The target was KWG Leptospira from Moraxella, possibly a single domain of the protein: MAGVKQNGKWGFIEKTGKVAISFQYDYAERFSDGLAGVEQNDKNGFVDKTGKVIIPIQYDYAEKFLDGLAKVKQNGKYGFVDKAGKAVIPIQYNHVWDFVMDKAIVELNGEIFYIDKTGKRID

The starting design was a 66-residue minibinder: MDLMERTYKMVQAGKASEALGKLLLRAMFKVLGEEPTEEEIDEIVKDPDKVREVYERWRKEMERRN

Here is the predicted structure of the unmutated complex.
């Protein structure tokens, strides 16, 4: 399944060329972990391969899913959502780095530390 | 000042745990496309001059990607 832009809008087509998700988004990323990031009106969310919106299109920023988590930003704060849309890592951090070996460097209210993929502070 | 620079400064000021310093190094080496051994990470994290060398290489690579 591939992301395709037509008349300024993104959709997705199957290998056969059949439109699987209509051309409707301002931007769309390729599928990763069964979900694709989509952007509409400067907001970000995620759809599944059937075109169902799994994670509402309302975040100011979102990265693709990696290992079941996606970094999101809302109202100046970062967190991570799972593929069900649950903010497993609450959207509260001033800054977050990418996960490396299942840990991420984060900043909360001026304090820098690291967390695991469940959001538990380690150290 | 970005998160990684602030983290690096904490490490160099002795205000970061060794575990945080190692995580910083792993994050930087990932961007550099390098895969140091755990023994190499253990050695580098204890030597501020080596940490600085890795950070400066990382900073240059991040600027190139910008």
């Amino acid at each position: 399944m591939a992301g395709v832009k037509q008349n300024g809008k993104w959709g997705f087509i199957e290998k056969t060329g059949k439109v699987a998700i209509s051309f409707q988004y301002d931007y769309a990323e390729r599928f990763s972990d069964g979900l694709a990031g989509v952007e509409q009106n400067d907001k970000n969310g995620f759809v599944d391969k059937t075109g169902k919106v799994i994670i509402p299109i309302q975040y100011d920023y979102a990265e693709k899913f990696l290992d079941g988590l996606a970094k999101v930003k809302q109202n100046g704060k970062y967190g991570f959502v799972d593929k069900a849309g649950k903010a497993v890592i609450p959207i509260q951090y001033n800054h977050v780095w990418d996960f490396v070996m299942d840990k991420a460097i984060v900043e909360l209210n001026g304090e820098i530390f690291y967390i695991d993929k469940t959001g538990k502070r380690i150290d | 000042m970005d998160l990684m620079e602030r983290t690096y400064k904490m490490v160099q000021a002795g205000k970061a745990s060794e575990a945080l310093g190692k995580l910083l190094l792993r994050a930087m080496f990932k961007v550099l496309g390098e895969e140091p051994t755990e023994e190499e990470i253990d050695e580098i994290v204890k030597d501020p001059d080596k940490v600085r060398e890795v950070y400066e290489r990382w900073r240059k690579e991040m600027e190139r990607r910008n």

The site comprised target strand residues H95, V96, A104, I105, V106, E107, I112 and Y114, with W97, F99, V100, M101, K103 and D123 in loops. The binder covered it mainly with helices 1 and 2, while helix 4 reached the target's W97. All structures and effects on binding described here were computed, and none was measured in an experiment.

The first mutant combined M to V at position 4, S to H at position 17 and L to F at position 20. The binder's M4, in helix 1, had rested on the target's W97 and I105, its loop residue S17 had hydrogen-bonded to D123, and L20, in helix 2, had lain against I105 and Y114. This was a much poorer predicted binder than the starting design, which remained the running best. It had no reliable placement on the target. The two new rings may have crowded the interface, but the replacements could not be judged separately.

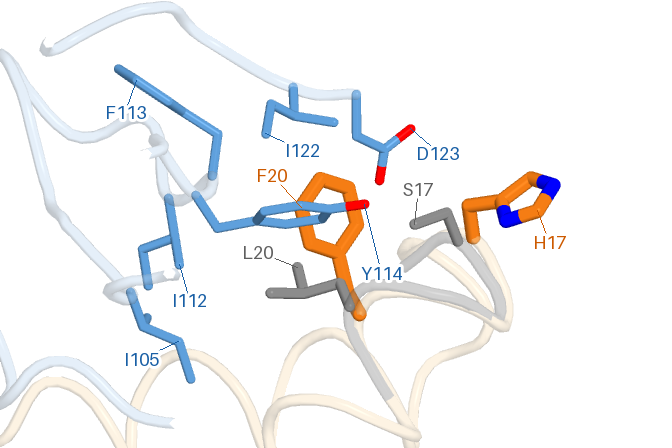
L to F at position 20 and S to H at position 17, overlaid on the earlier pose near target I105, Y114 and D123, with old side chains gray, new ones orange and target residues blue. These views use one predicted model apiece and draw its polar contacts as dashes; a bond that most other predictions lack is treated as absent in the text.

Next came L to K at position 3, L to M at position 20 and K to V at position 30. L3, in helix 1, had nestled among the target's H95, V96, I105, V106 and I112. L20 had met I105 and Y114, while K30, in helix 2, had only grazed F99 and V100. Predicted binding was sharply reduced, and the arrangement of the complex became uncertain. Burying a lysine charge in a largely nonpolar patch was one plausible cause.

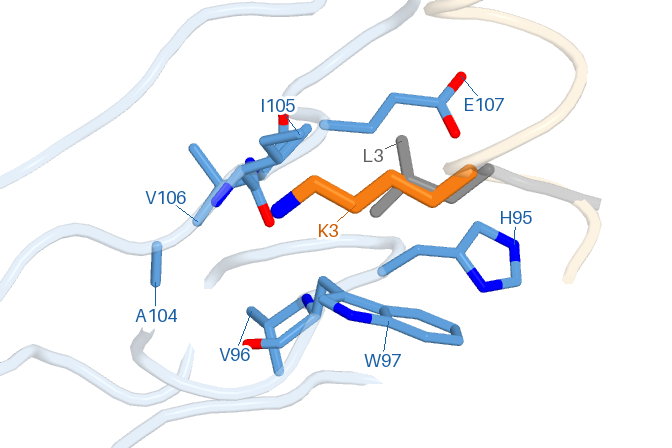
L to K at position 3, overlaid on the earlier pose near target H95, V96, I105 and V106.

Another mutant carried R to K at position 6, M to S at position 10 and L to Y at position 20. In helix 1, R6 had formed a salt bridge with the target's E107 and M10 had covered I112, while L20 had touched I105 and Y114. The mutant came out far behind in the prediction, with no dependable pose. Shorter reach at position 6, lost nonpolar surface at 10 and added bulk at 20 could each have contributed.

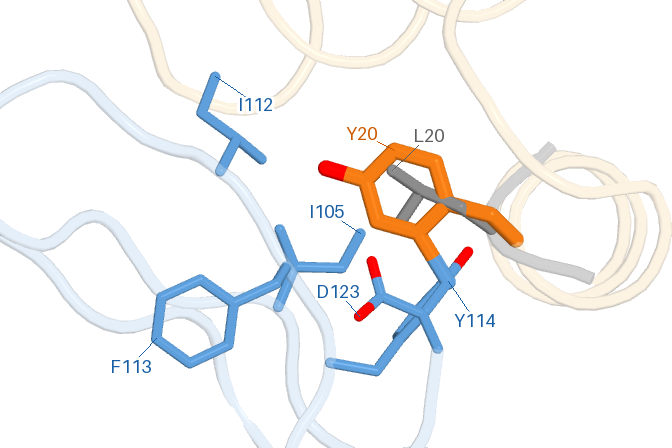
L to Y at position 20, beside target I105, I112 and Y114.

S to E at position 17 replaced only the serine that hydrogen-bonded to the target's D123. It was predicted to weaken binding greatly, and no trustworthy complex emerged. Glutamate is longer than serine, lacks its hydroxyl donor and would bring a negative charge toward an aspartate, so both shape and chemistry may have been unsuitable.

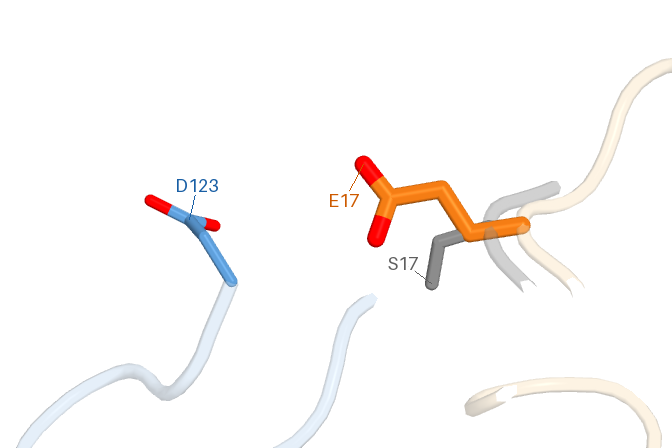
S to E at position 17, beside target D123.

V to L at position 31 altered a helix 2 residue that just brushed the target's W97. The mutant was a poorer predicted binder, and its position on the target was unclear. So light a contact did little to explain this, though the longer leucine may have disturbed nearby packing.

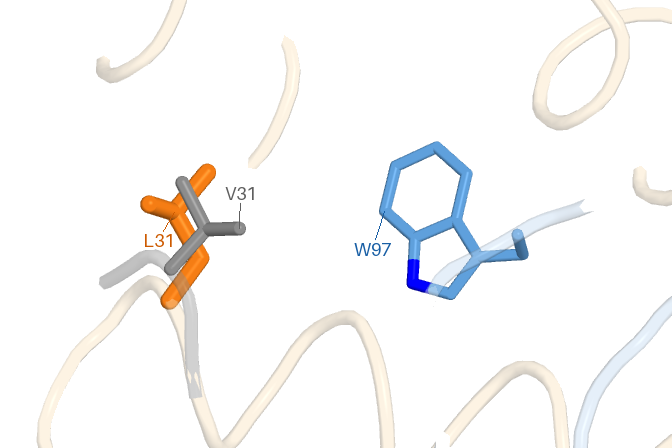
V to L at position 31, near target W97.

M to Q at position 1 changed the binder's N-terminal residue, which had no consistent contact with the target. Predicted binding was improved, and this mutant became the running best. Q1 made no lasting contact either, so the interface offered no direct explanation. A polar side chain may simply have suited the end of the chain.

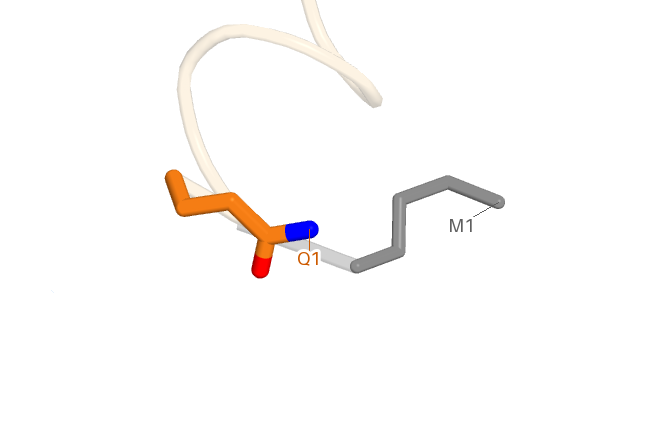
M to Q at position 1, with the old binder overlaid on the new pose and no target residue near enough to draw.

With Q1 in place, K to E at position 9 reversed the charge of a helix 1 residue that did not regularly touch the target. The replacement was predicted to be deleterious and was not kept. E9 also stayed clear of the target, leaving the result unexplained by contacts.

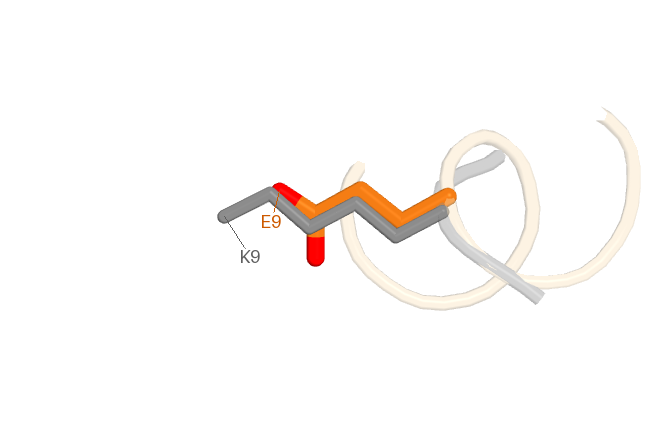
K to E at position 9, with no target residue near enough to draw.

S to Y at position 17 exchanged the hydrogen-bond partner of the target's D123 for an aromatic residue. The mutant fell far behind the running best in the prediction and could not be placed with confidence. Tyrosine retains a hydroxyl but holds it much farther from the backbone, which suggested that the position of the donor mattered as well as its presence.

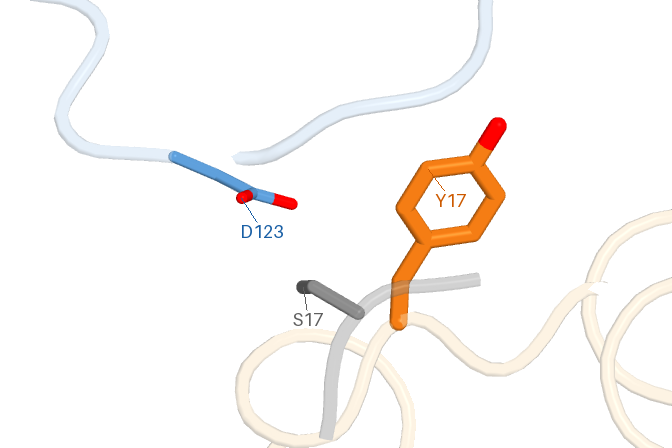
S to Y at position 17, overlaid on the earlier pose near target D123.

T to Y at position 7 enlarged a helix 1 residue that sat against the target's I105 and I112. A large loss of binding was predicted, and the pose was unresolved. Threonine probably fitted a shallow space over these isoleucines, where a ring would hold the helix away from the strands.

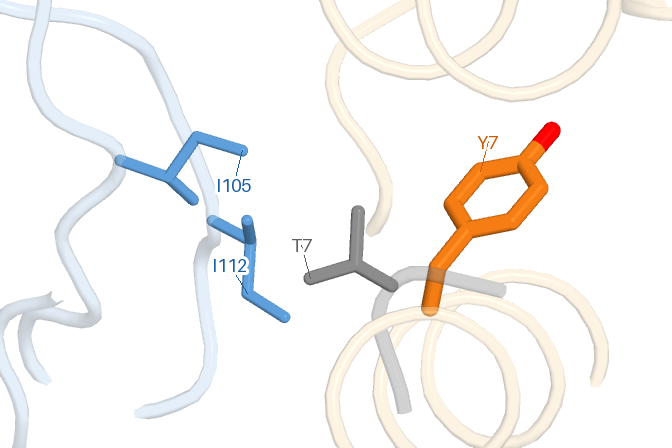
T to Y at position 7, beside target I105 and I112.

S to H at position 17 was then made alone, again removing the serine bonded to the target's D123. This was a far poorer predicted binder, with no well-defined complex. Histidine can donate a hydrogen bond, yet it fared like glutamate and tyrosine, pointing to a need for a small side chain here. This replacement could by itself have accounted for the first mutant's result.

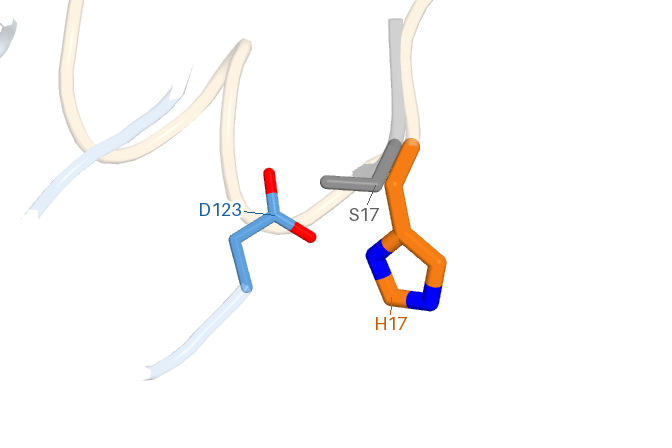
S to H at position 17, overlaid on the earlier pose near target D123.

L to I at position 24 swapped a helix 2 leucine, which leaned on the target's I105, for its isomer. Predicted binding dropped steeply, and the binder's placement became doubtful. Isoleucine is similarly hydrophobic but branches nearer the backbone, so the likely problem was its shape or its lower preference for helices.

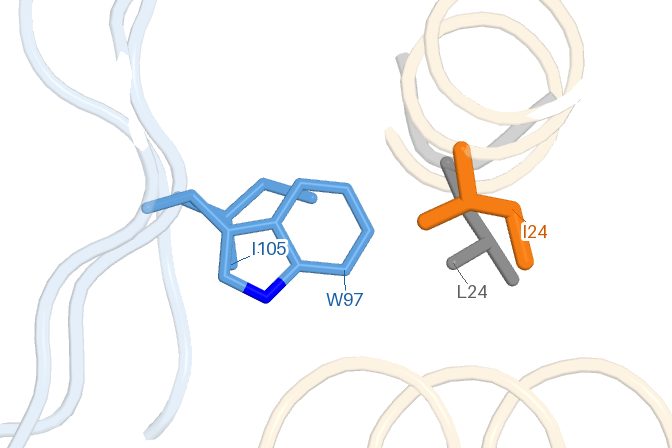
L to I at position 24, near target W97 and I105.

R to H at position 6 replaced the arginine paired with the target's E107. The replacement was predicted to be strongly deleterious, and no credible pose was found. Histidine is shorter and mostly uncharged at neutral pH, so it probably could not sustain the salt bridge.

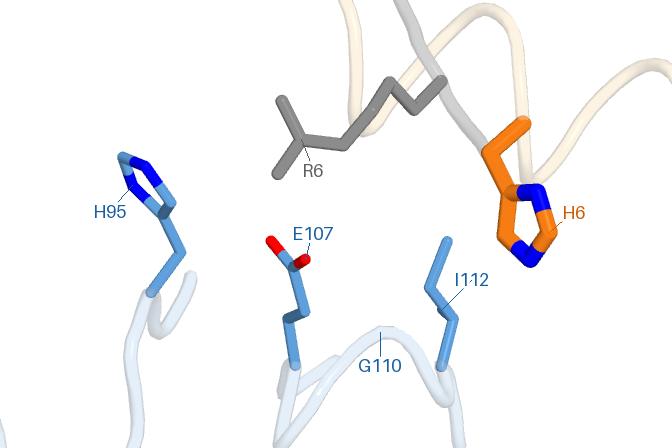
R to H at position 6, near target H95, E107 and I112.

The next mutant joined L to K at position 3, M to R at position 4 and S to D at position 17. In the running best, L3 touched the target's H95, V96, W97, I105, V106 and I112, M4 lay on W97, and S17 bonded to D123. Predicted binding was greatly reduced, with no settled binding mode. Positive charges on the nonpolar face of helix 1 and an acid facing D123 were all plausible liabilities, though none was isolated.

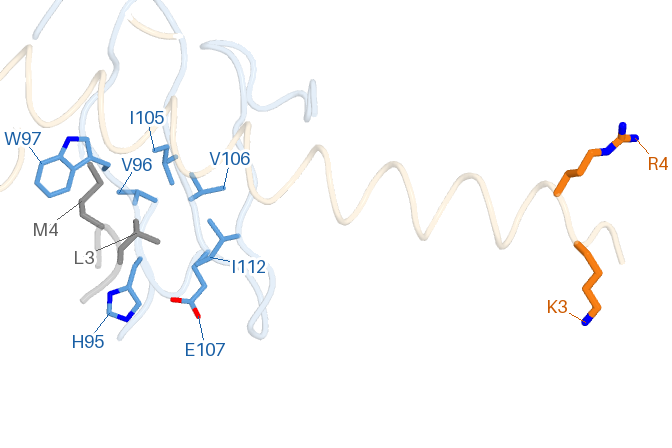
L to K at position 3 and M to R at position 4, overlaid on the earlier pose near target V96, W97 and I105.

A to S at position 19 added a hydroxyl to a helix 2 residue resting on the target's Y114. The mutant came out ahead in the prediction and became the running best, now carrying Q1 and S19. The serine kept the packing against Y114 and also hydrogen-bonded to it. Gaining a polar interaction for very little extra bulk was the likely benefit.

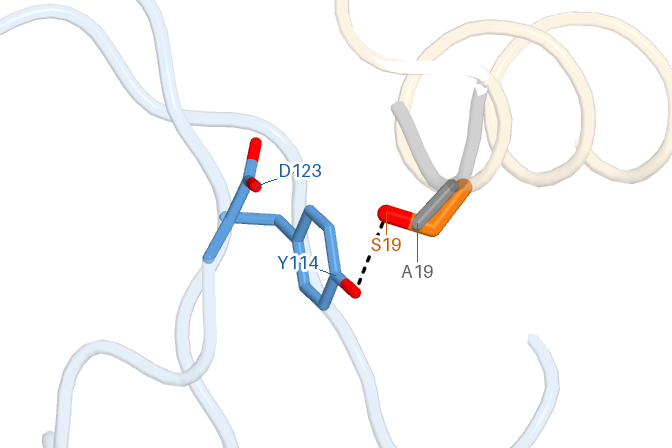
A to S at position 19, near target Y114 and D123.

Onto that design went K to E at position 9, D to S at position 47 and W to F at position 58. Neither K9 nor the loop residue D47 had a persistent target contact, whereas W58, in helix 4, lay against the target's W97. The combination was predicted to strengthen binding, and all three replacements entered the running best. F58 still met W97, while E9 and S47 remained off the interface. The smaller ring may have fitted more comfortably, but no single replacement could be credited, and E9 alone had earlier been predicted to be deleterious.

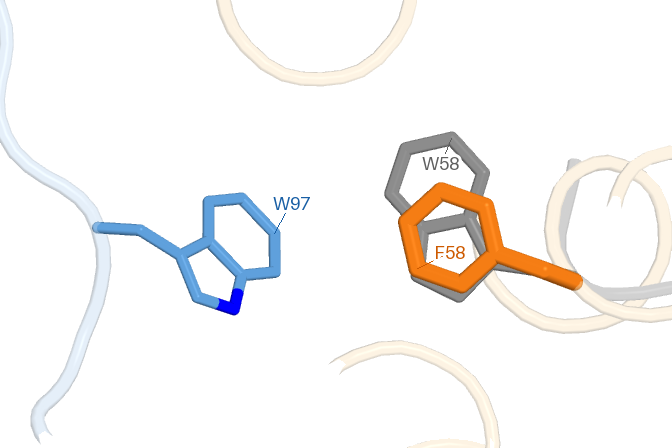
W to F at position 58, beside target W97.

M to Y at position 4 put a ring where methionine had contacted the target's W97. The result was a much poorer predicted binder whose orientation was uncertain. Although aromatic rings can pack well together, this space may have needed methionine's slim, flexible chain.

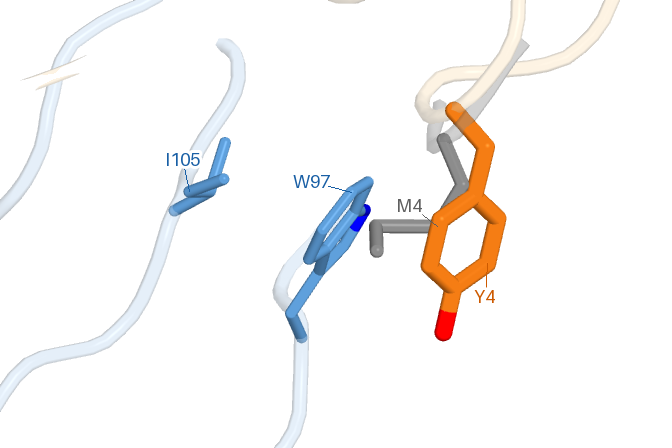
M to Y at position 4, near target W97 and I105.

T to W at position 7 replaced the threonine lying over the target's I105 and I112. It was predicted to weaken binding severely and gave no convincing pose. Together with the tyrosine result, this suggested too little room for an aromatic side chain.

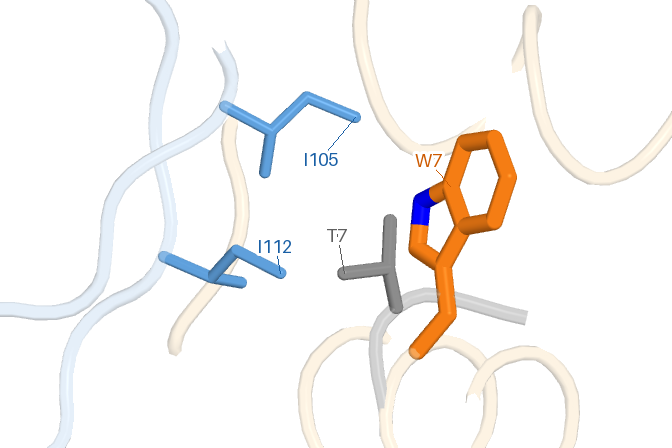
T to W at position 7, beside target I105 and I112.

A further mutant combined L to S at position 3, S to Y at position 17 and L to S at position 23. L3 had occupied the patch around the target's V96 and I105, S17 by now only skimmed D123, and L23, in helix 2, had covered K103, I105 and Y114. The mutant came out far behind in the prediction and lacked a reliable pose. The serines probably stripped away nonpolar packing, but tyrosine at 17 had already been strongly deleterious in an earlier prediction, so the cause could not be assigned.

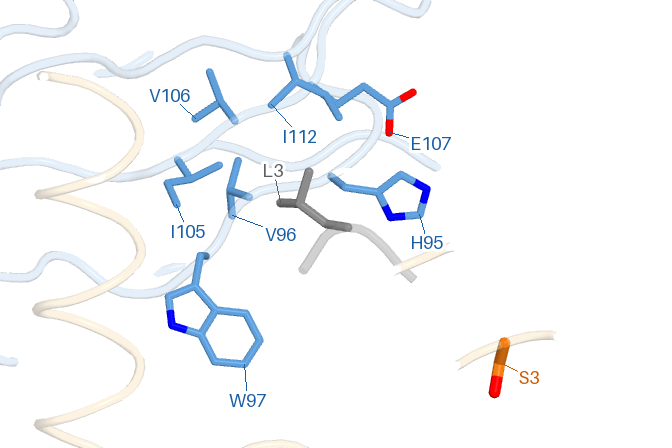
L to S at position 3, overlaid on the earlier pose near target V96, W97, I105 and I112.

The overall best design carried Q1, E9, S19, S47 and F58, and was a far better predicted binder than the start, with a confidently modelled interface: QDLMERTYEMVQAGKASESLGKLLLRAMFKVLGEEPTEEEIDEIVKSPDKVREVYERFRKEMERRN

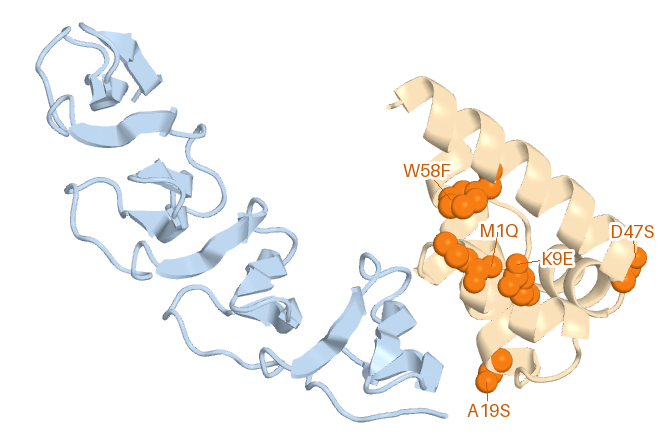
The whole final complex, with the target pale blue, the binder pale orange and side chains that differ from the start as orange spheres.

Overall, the predictions favored close nonpolar packing over the target's I105, I112 and Y114, supplied by the binder's L3, T7, M10, L20, L23 and L24. Position 7 appeared to need a compact side chain, and position 24 leucine's particular shape. Positions 3, 10, 20 and 23 were changed only in combinations, so the case for their aliphatic side chains was less direct. The target's W97 was met by the binder's L3, M4, F58 and M62, while the binder's R26 and K30 lay on the target's M101 and V100.

Around this core, the predictions favored arginine at binder position 6 for the target's E107 and serine at 19 for Y114. Serine was also preferred at 17, although its hydrogen bond to D123 had faded in the best design. The replacements to avoid were rings at 4 and 7, larger residues at 17, histidine at 6, isoleucine at 24, leucine at 31 and, less certainly, charged or small polar residues in place of the interface leucines.